# Reshaping a minibinder against an EthD domain-containing protein

The target is an EthD domain-containing protein from Comamonadaceae, and the sequence here may be one domain of it. The binding site spans a helical surface and neighbouring strands.

Target sequence: MKPNCVKRLGLVVKKASMSHEEFVQHWFHVHAELCKKLPNMRRYSVNLVDRERFPEFGYDGFSELWFDSEAALVASLASPEGKTLLADLPNFTERIYPILSHEYHQIWS

The starting design is an 87-residue minibinder that meets the site through helices 1 and 3.

Starting sequence: QSKEAQAAFTVYQSFNFLNPAEREEVKRMLREKGHDIEFLLNEDGSVKSLDDMSDEEGDRLEEAFPDIAEVLVEVFAKKDAEREAAQ

A model of the two together, with the target as the first chain:
Amino acid sequence: MKPNCVKRLGLVVKKASMSHEEFVQHWFHVHAELCKKLPNMRRYSVNLVDRERFPEFGYDGFSELWFDSEAALVASLASPEGKTLLADLPNFTERIYPILSHEYHQIWS
Amino acid sequence: QSKEAQAAFTVYQSFNFLNPAEREEVKRMLREKGHDIEFLLNEDGSVKSLDDMSDEEGDRLEEAFPDIAEVLVEVFAKKDAEREAAQ
């Protein structure tokens, strides 16, 4: 069975010095705008985690970036746009944990 | 660590997605380009945490980054091709 795409997850912990509102403002309106400029990226979403409900998860949210291949993903992050994007991470995150996965659509719209 | 070193490090973390043989291929290719990356690796062959790198090590990562990026893309492209051939 062939996966439909390659997906990068970026699990993030909010920078301790930022309020939740400051974190969301920067992530959604600064970082995400940089992310939309990435070459090769097919889809992009940002997910907020309710840490009060899910404290054991340990992250404030995660991004999902879709690519056609692992090489396309790596080339995208290594591009000038990718360097700009990744250089922004310390402005609003304490940590990021990258995950690479292969996605198989079960029900998709 | 600088923002440039952080960006380089994040791309370099992709090295952790490679199996041992692929990691050895990356090391060999980088040595051919004049880079020895052993100082960036833990004993288990994974990439050090950025917090565990000195400023000097971060500077070296940043300096080597164009070649690291090129080699990683090439090795991941081989991995993609092998996966497709096996499907």
């Amino acid at each position: 069975m062939k996966p439909n795409c390659v997906k990068r997850l970026g699990l993030v912990v909010k920078k301790a010095s930022m309020s939740h509102e400051e974190f969301v403002q920067h992530w959604f309106h600064v970082h995400a705008e940089l992310c939309k400029k990435l070459p090769n990226m097919r889809r992009y979403s940002v997910n907020l985690v309710d840490r009060e409900r899910f404290p054991e998860f340990g992250y404030d949210g995660f991004s999902e970036l879709w690519f056609d291949s692992e090489a396309a993903l790596v080339a995208s992050l290594a591009s000038p746009e990718g360097k700009t994007l990744l250089a922004d991470l310390p402005n609003f995150t304490e940590r990021i944990y990258p995950i690479l996965s292969h996605e198989y659509h079960q029900i998709w719209s | 660590q600088s923002k440039e070193a952080q960006a380089a490090f994040t791309v370099y973390q992709s090295f952790n997605f490679l199996n041992p043989a692929e990691r050895e291929e990356v090391k060999r290719m980088l040595r051919e380009k004049g880079h020895d990356i052993e100082f960036l690796l833990n004993e288990d062959g994974s990439v050090k945490s950025l917090d565990d790198m000195s400023d000097e090590e971060g500077d070296r990562l940043e300096e080597a980054f164009p070649d690291i990026a090129e080699v990683l893309v090439e090795v991941f492209a081989k991995k993609d091709a092998e996966r497709e051939a096996a499907q």

Nothing was measured in a laboratory: all structures and outcomes are computed predictions. Each step alters the baseline, the best design so far, and its changes carry forward only if it improves on that design.

## K3E + T10I

Would K3E + T10I leave binding unaffected? No, predicted binding drops sharply.

In helix 1, K3 touches target A87 and hydrogen-bonds to target N91, whereas E3 has no lasting partner. I10 keeps target L86 and adds L77, but the binder shifts, and its Q6, A7 and V11 each lose a contact. The added hydrophobic packing apparently cannot offset these losses.

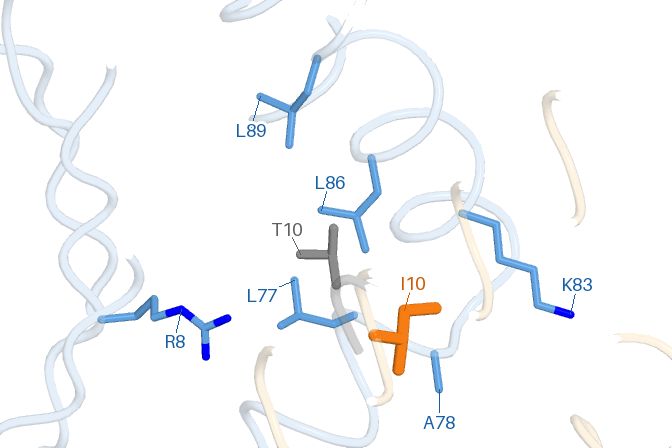
T10I (old side chain gray, new orange) with target R8, L77, K83 and L86 (blue). Each close-up shows one of several predicted models, with close polar atoms joined by dashes; a bond that most other predictions lack is treated as absent in the text.

## F17V + F65Y

How would you characterise the outcome of F17V + F65Y? Modelled binding is severely impaired.

The F17 ring lies against target strand residues P98, I99 and L100, which valine seems too short to reach. In helix 3, Y65 retains target K83 but loses A78. Either loss could be responsible.

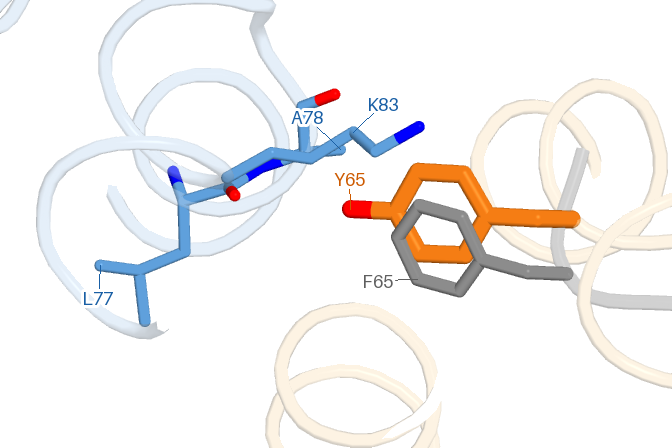
F65Y with target L77, A78 and K83.

## V11M + A77F

Does V11M + A77F tighten or loosen the modelled complex? It loosens it.

M11 adds target V74 to valine's partners, L77 and A78, and F77 rests on target A71, which alanine only grazes. Binder D80 gains a hydrogen bond to target S69, but binder F65 leaves target A78. The extra bulk may disturb neighbouring packing.

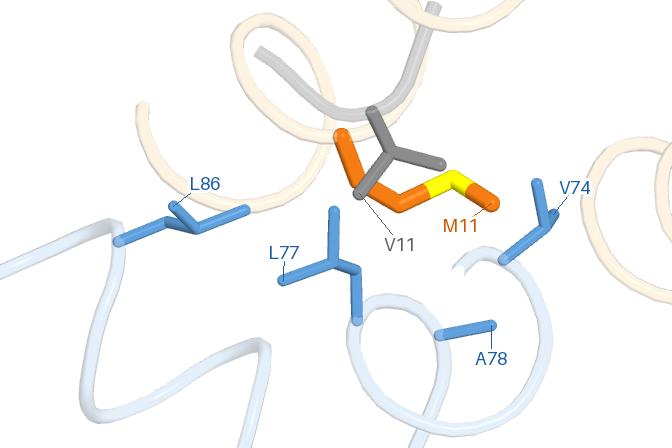
V11M with target V74, L77, A78 and L86.

## Q13F + D80F

What does Q13F + D80F do to predicted affinity? It lowers it greatly.

In the baseline, Q13 touches target P98, and D80 hydrogen-bonds to the backbone of target E70 and A71. Aspartate suits such a helix start, where backbone amides are exposed, and a phenyl ring cannot replace those bonds. The variant cannot be placed reliably, so its contacts are unknown.

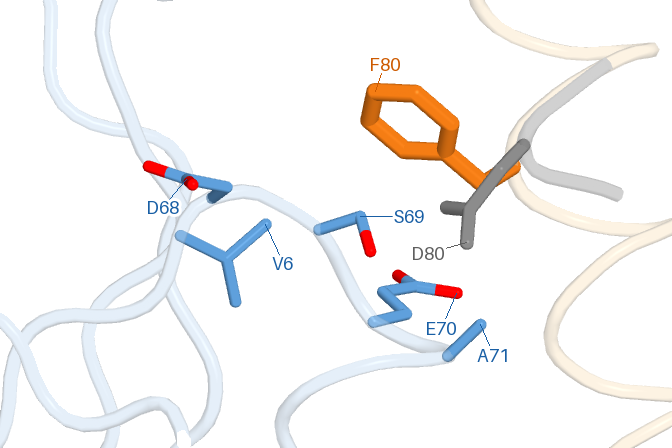
D80F with target S69, E70 and A71.

## Q13F + R83K

Is it true that Q13F + R83K leaves binding as it is? No, binding is predicted to drop.

F13 still touches target P98. Binder K83 preserves arginine's salt bridge to target E70 and trades packing on target H102 for a hydrogen bond. These similar contacts do not explain the decline.

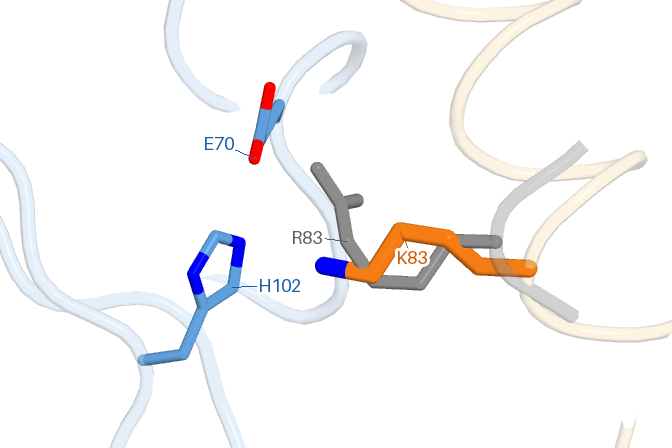
R83K with target E70 and H102.

## F76R + D80L

How does binding fare with F76R + D80L? It is heavily impaired in the prediction.

Baseline F76 covers target E70, A71 and V74. Arginine brings charge to this partly nonpolar patch, while leucine cannot make D80's hydrogen bonds to the target backbone. No trustworthy arrangement emerges, leaving the new contacts unknown.

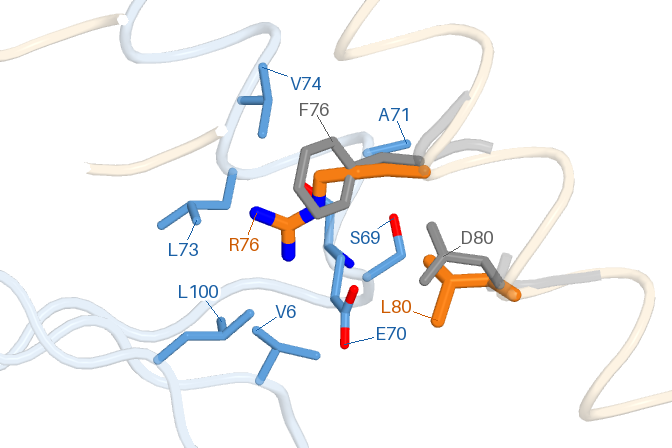
F76R + D80L, overlaid on the baseline's pose, with target S69, E70, A71 and V74.

## A7E + L72F

Is the computed complex tighter or looser with A7E + L72F? It is much looser.

Small A7 nestles against target K83, L86 and A87, while L72 just brushes target V74. Larger side chains may crowd these spots, and burying glutamate is costly, but the binder's placement is too uncertain to confirm either idea.

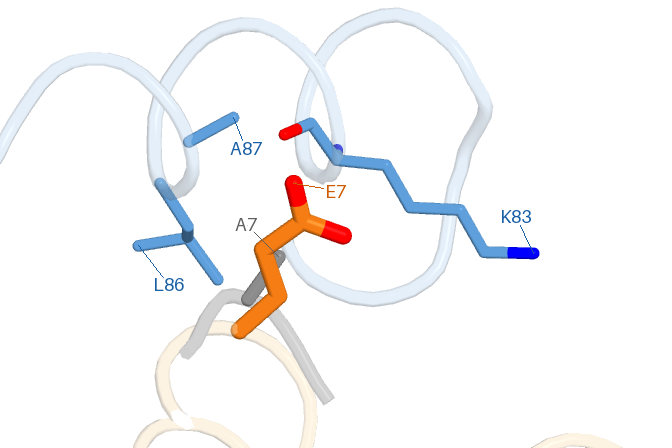
A7E with target K83, L86 and A87.

## K3E + E62M

How does K3E + E62M affect affinity? Predicted affinity falls.

E3 keeps target A87 but lacks lysine's hydrogen bond to target N91. Binder position 62 has no steady partner with either side chain. Binder Q87 gains a hydrogen bond to the backbone of target K2, while binder F65 loses target A78, so the losses may outweigh the gain.

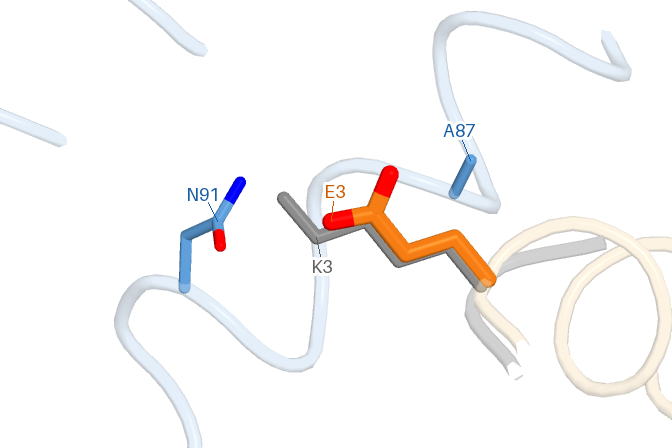
K3E with target A87 and N91.

## T10Q + F76A

Would binding stay the same with T10Q + F76A? No, predicted binding rises, and both changes enter the baseline.

T10 touches only target L86; the longer Q10 also reaches target L89 and hydrogen-bonds to R8. A76 gives up target V74 but keeps E70 and A71, and binder R83 gains a hydrogen bond to target H102. Glutamine's reach, reduced bulk on helix 3, or both may help.

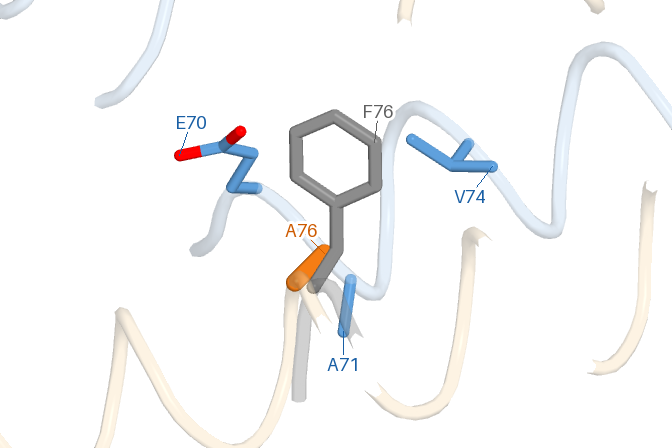
F76A with target E70, A71 and V74.

## K3G + S14Y

How would you describe binding after K3G + S14Y? It improves in the model, and this pair also joins the baseline.

S14 barely reaches target V74, whereas Y14 packs against target V74 and E70 and hydrogen-bonds to the latter. A ring tipped with a hydroxyl plausibly suits this mixed surface. G3 only skims target A87 and gives up the N91 bond, which is evidently dispensable here. Neither change is tested alone.

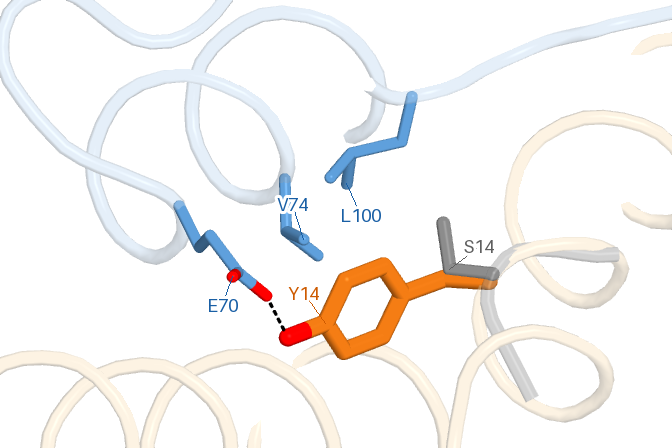
S14Y with target E70, V74 and L100.

## V11A + R83A

In the model, does V11A + R83A tighten or loosen the complex? It loosens it.

V11's packing on target L77 and A78 dwindles to glancing contact with L77 and L86. A83 loses arginine's salt bridge to target E70 and its contacts with target P3 and H102. Binder Q10 also loses its bond to target R8. Both alanines appear too short.

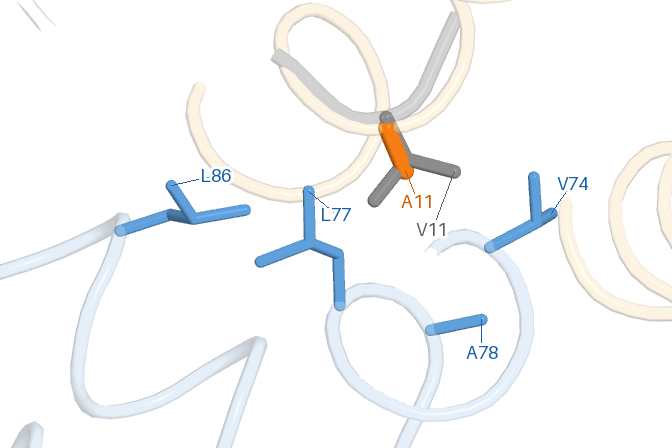
V11A with target V74, L77, A78 and L86.

## A76L + R83P

What happens to affinity with A76L + R83P? It is predicted to fall steeply.

L76 regains target V74, but P83 makes none of arginine's contacts and may distort helix 3. Binder Y14 exchanges target E70 for R8, L73 and L77, and binder F17 loses target I99, suggesting that the disturbance spreads to helix 1.

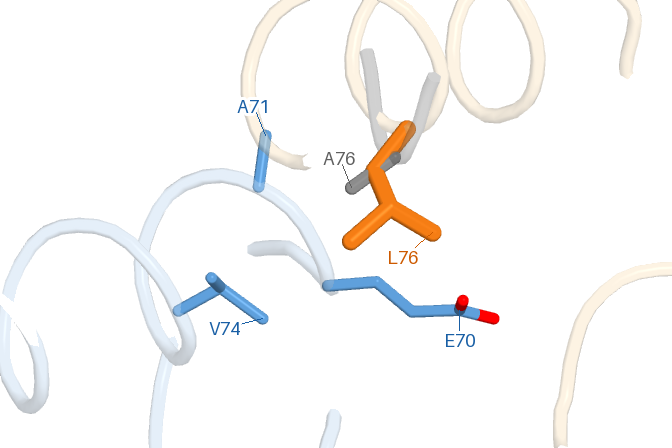
A76L with target E70, A71 and V74.

## Y14H + A76W

Is binding indifferent to Y14H + A76W? No, computed binding weakens.

H14 keeps target V74 but swaps E70 for a hydrogen bond to target R8 and contact with L77. W76 adds target V74 and L100, yet binder D80 loses its packing on target S69 and E70 and its bond to the E70 backbone. The large ring may displace that anchor.

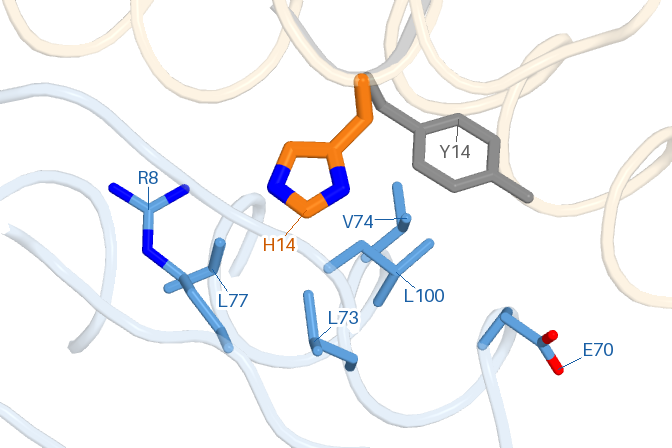
Y14H with target R8, E70, V74 and L77.

## G3E + Y14L

What is the binding outcome of G3E + Y14L? Predicted binding is impaired.

E3 forms a salt bridge with target K83. L14 lies against target V74, L77 and A78 but has no hydroxyl for target E70. Binder Q6 loses target P90, and Q10 loses target R8 and L89; the new charge pair seemingly cannot compensate.

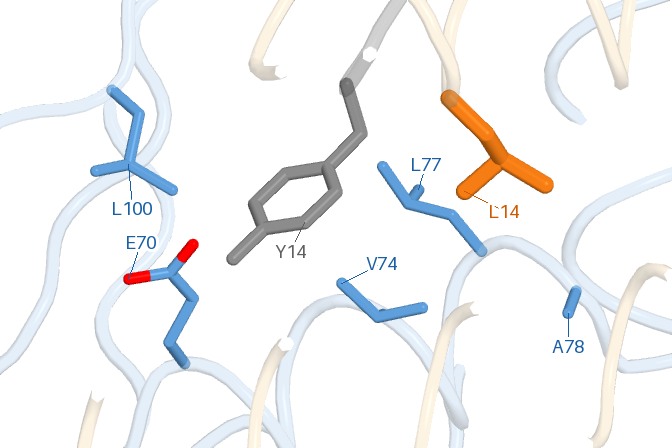
Y14L with target E70, V74, L77 and A78.

## D80Y + R83S

Does the modelled complex tighten or loosen with D80Y + R83S? It loosens.

Y80 packs against and hydrogen-bonds to target K2, abandoning aspartate's bonds to the target backbone, while S83 loses target P3, E70 and H102. Binder K79 picks up a salt bridge to target E70, apparently an insufficient replacement.

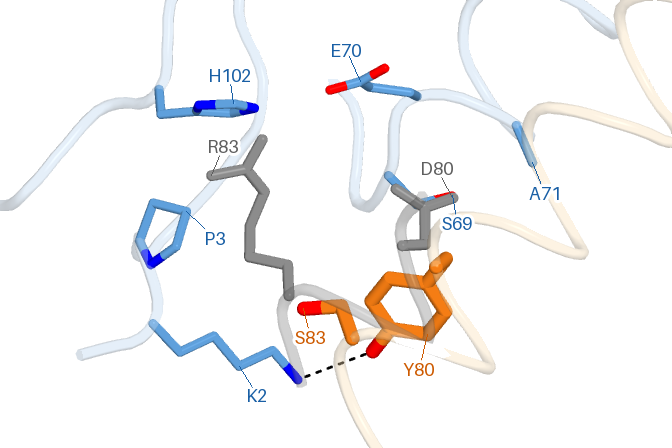
D80Y + R83S with target K2, E70, A71 and H102.

## Y14L + F17W

What does Y14L + F17W do to expected affinity? It lowers it substantially.

L14 keeps target V74 but loses E70, and binder Q10's bond to target R8 disappears. W17 adds target L73 and P98 to this baseline's I99 and L100. The broader packing may not repay the lost hydrogen bonds, though tryptophan's own effect is not isolated.

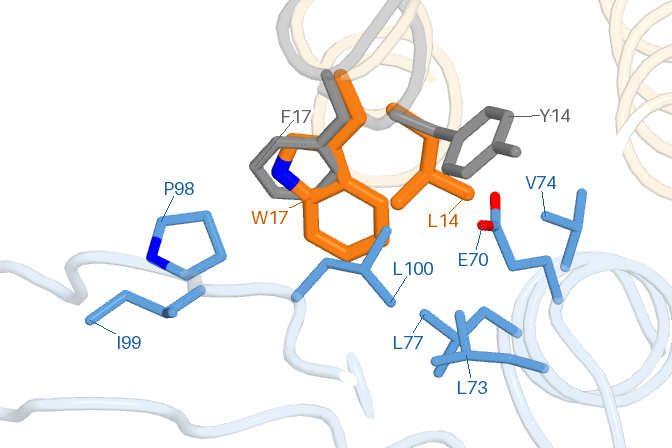
Y14L + F17W with target E70, V74, P98, I99 and L100.

## Q6Y + G58A

Would Q6Y + G58A leave binding unchanged? No, predicted binding rises, and the variant becomes the baseline.

Q6 touches target P90, while Y6 covers both L89 and P90, a nonpolar patch suited to a ring. Binder A7 loses target L86, and Q10 loses target R8 and L89. Like glycine before it, A58 has no steady target contact, but it may stabilise helix 3, so either change could contribute.

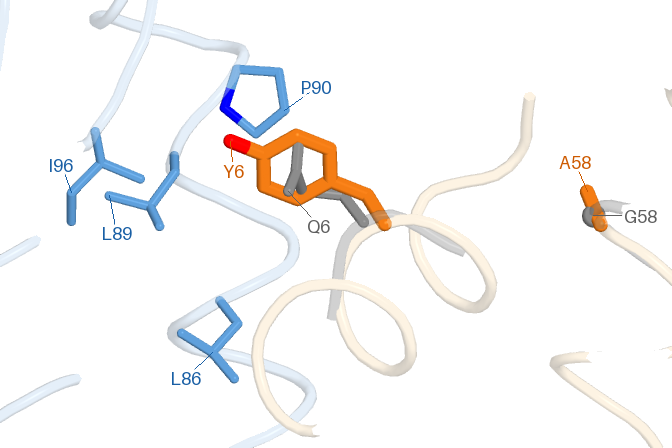
Q6Y + G58A with target L86, L89, P90 and I96.

## F17G + A69V

How would you characterise binding with F17G + A69V? It is impaired in the model.

G17 forfeits the ring's contacts with target P98, I99 and L100 and may destabilise helix 1. V69 settles on target A78, which alanine hardly touches, but binder F65 loses that same partner, so little seems gained in return.

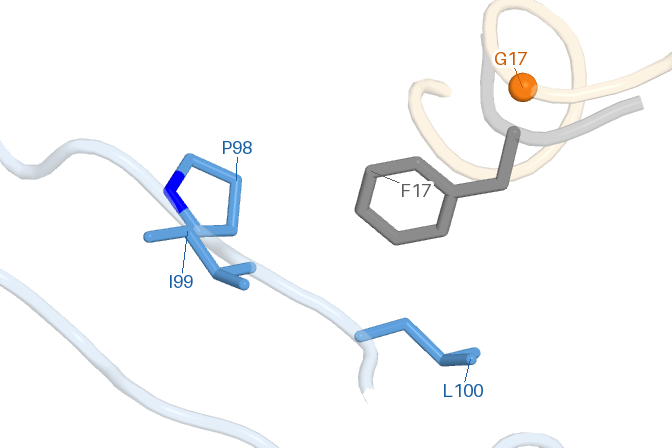
F17G with target P98, I99 and L100.

## What this target wants from a binder

The best design carries K3G + Q6Y + T10Q + S14Y + G58A + F76A. It is predicted to bind far better than the start, with a confidently modelled interface.

Final sequence: QSGEAYAAFQVYQYFNFLNPAEREEVKRMLREKGHDIEFLLNEDGSVKSLDDMSDEEADRLEEAFPDIAEVLVEVAAKKDAEREAAQ

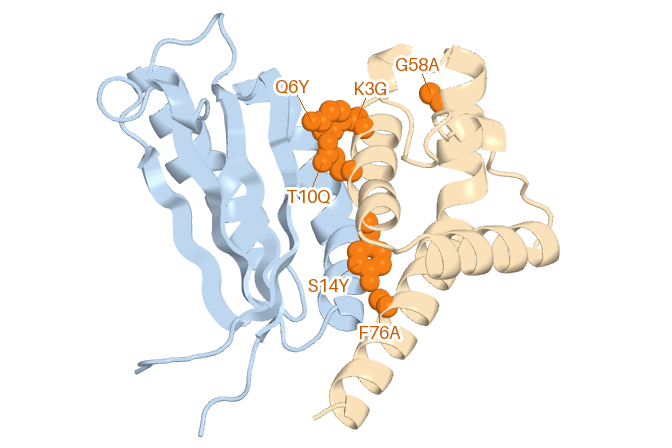
The final complex, with the target pale blue, the binder pale orange and side chains that differ from the start as orange spheres.

On binder helix 1, the predictions favor three aromatic residues: Y6 on target L89 and P90, Y14 on target V74 with a hydrogen bond to E70, and F17 on target P98 to L100. Between them, small A7 meets target K83, Q10 meets target L86, and compact, hydrophobic V11 meets target L77 and A78.

On helix 3, they favor nonpolar F65 against target A78 and K83, V73 against target V74 and A75, and small A76 beside target E70 and A71. Binder D80 bonds to the backbone of those last two despite the nearby negative charge, and R83 links target E70 and H102.

Because the changes come in pairs, individual blame is uncertain. Still, the predictions disfavor designs with glutamate at binder positions 3 or 7, phenylalanine at 13, renewed bulk at 76, or replacements for V11, Y14, F17, D80 or R83. They favor added packing where the polar contacts around target E70 stay intact.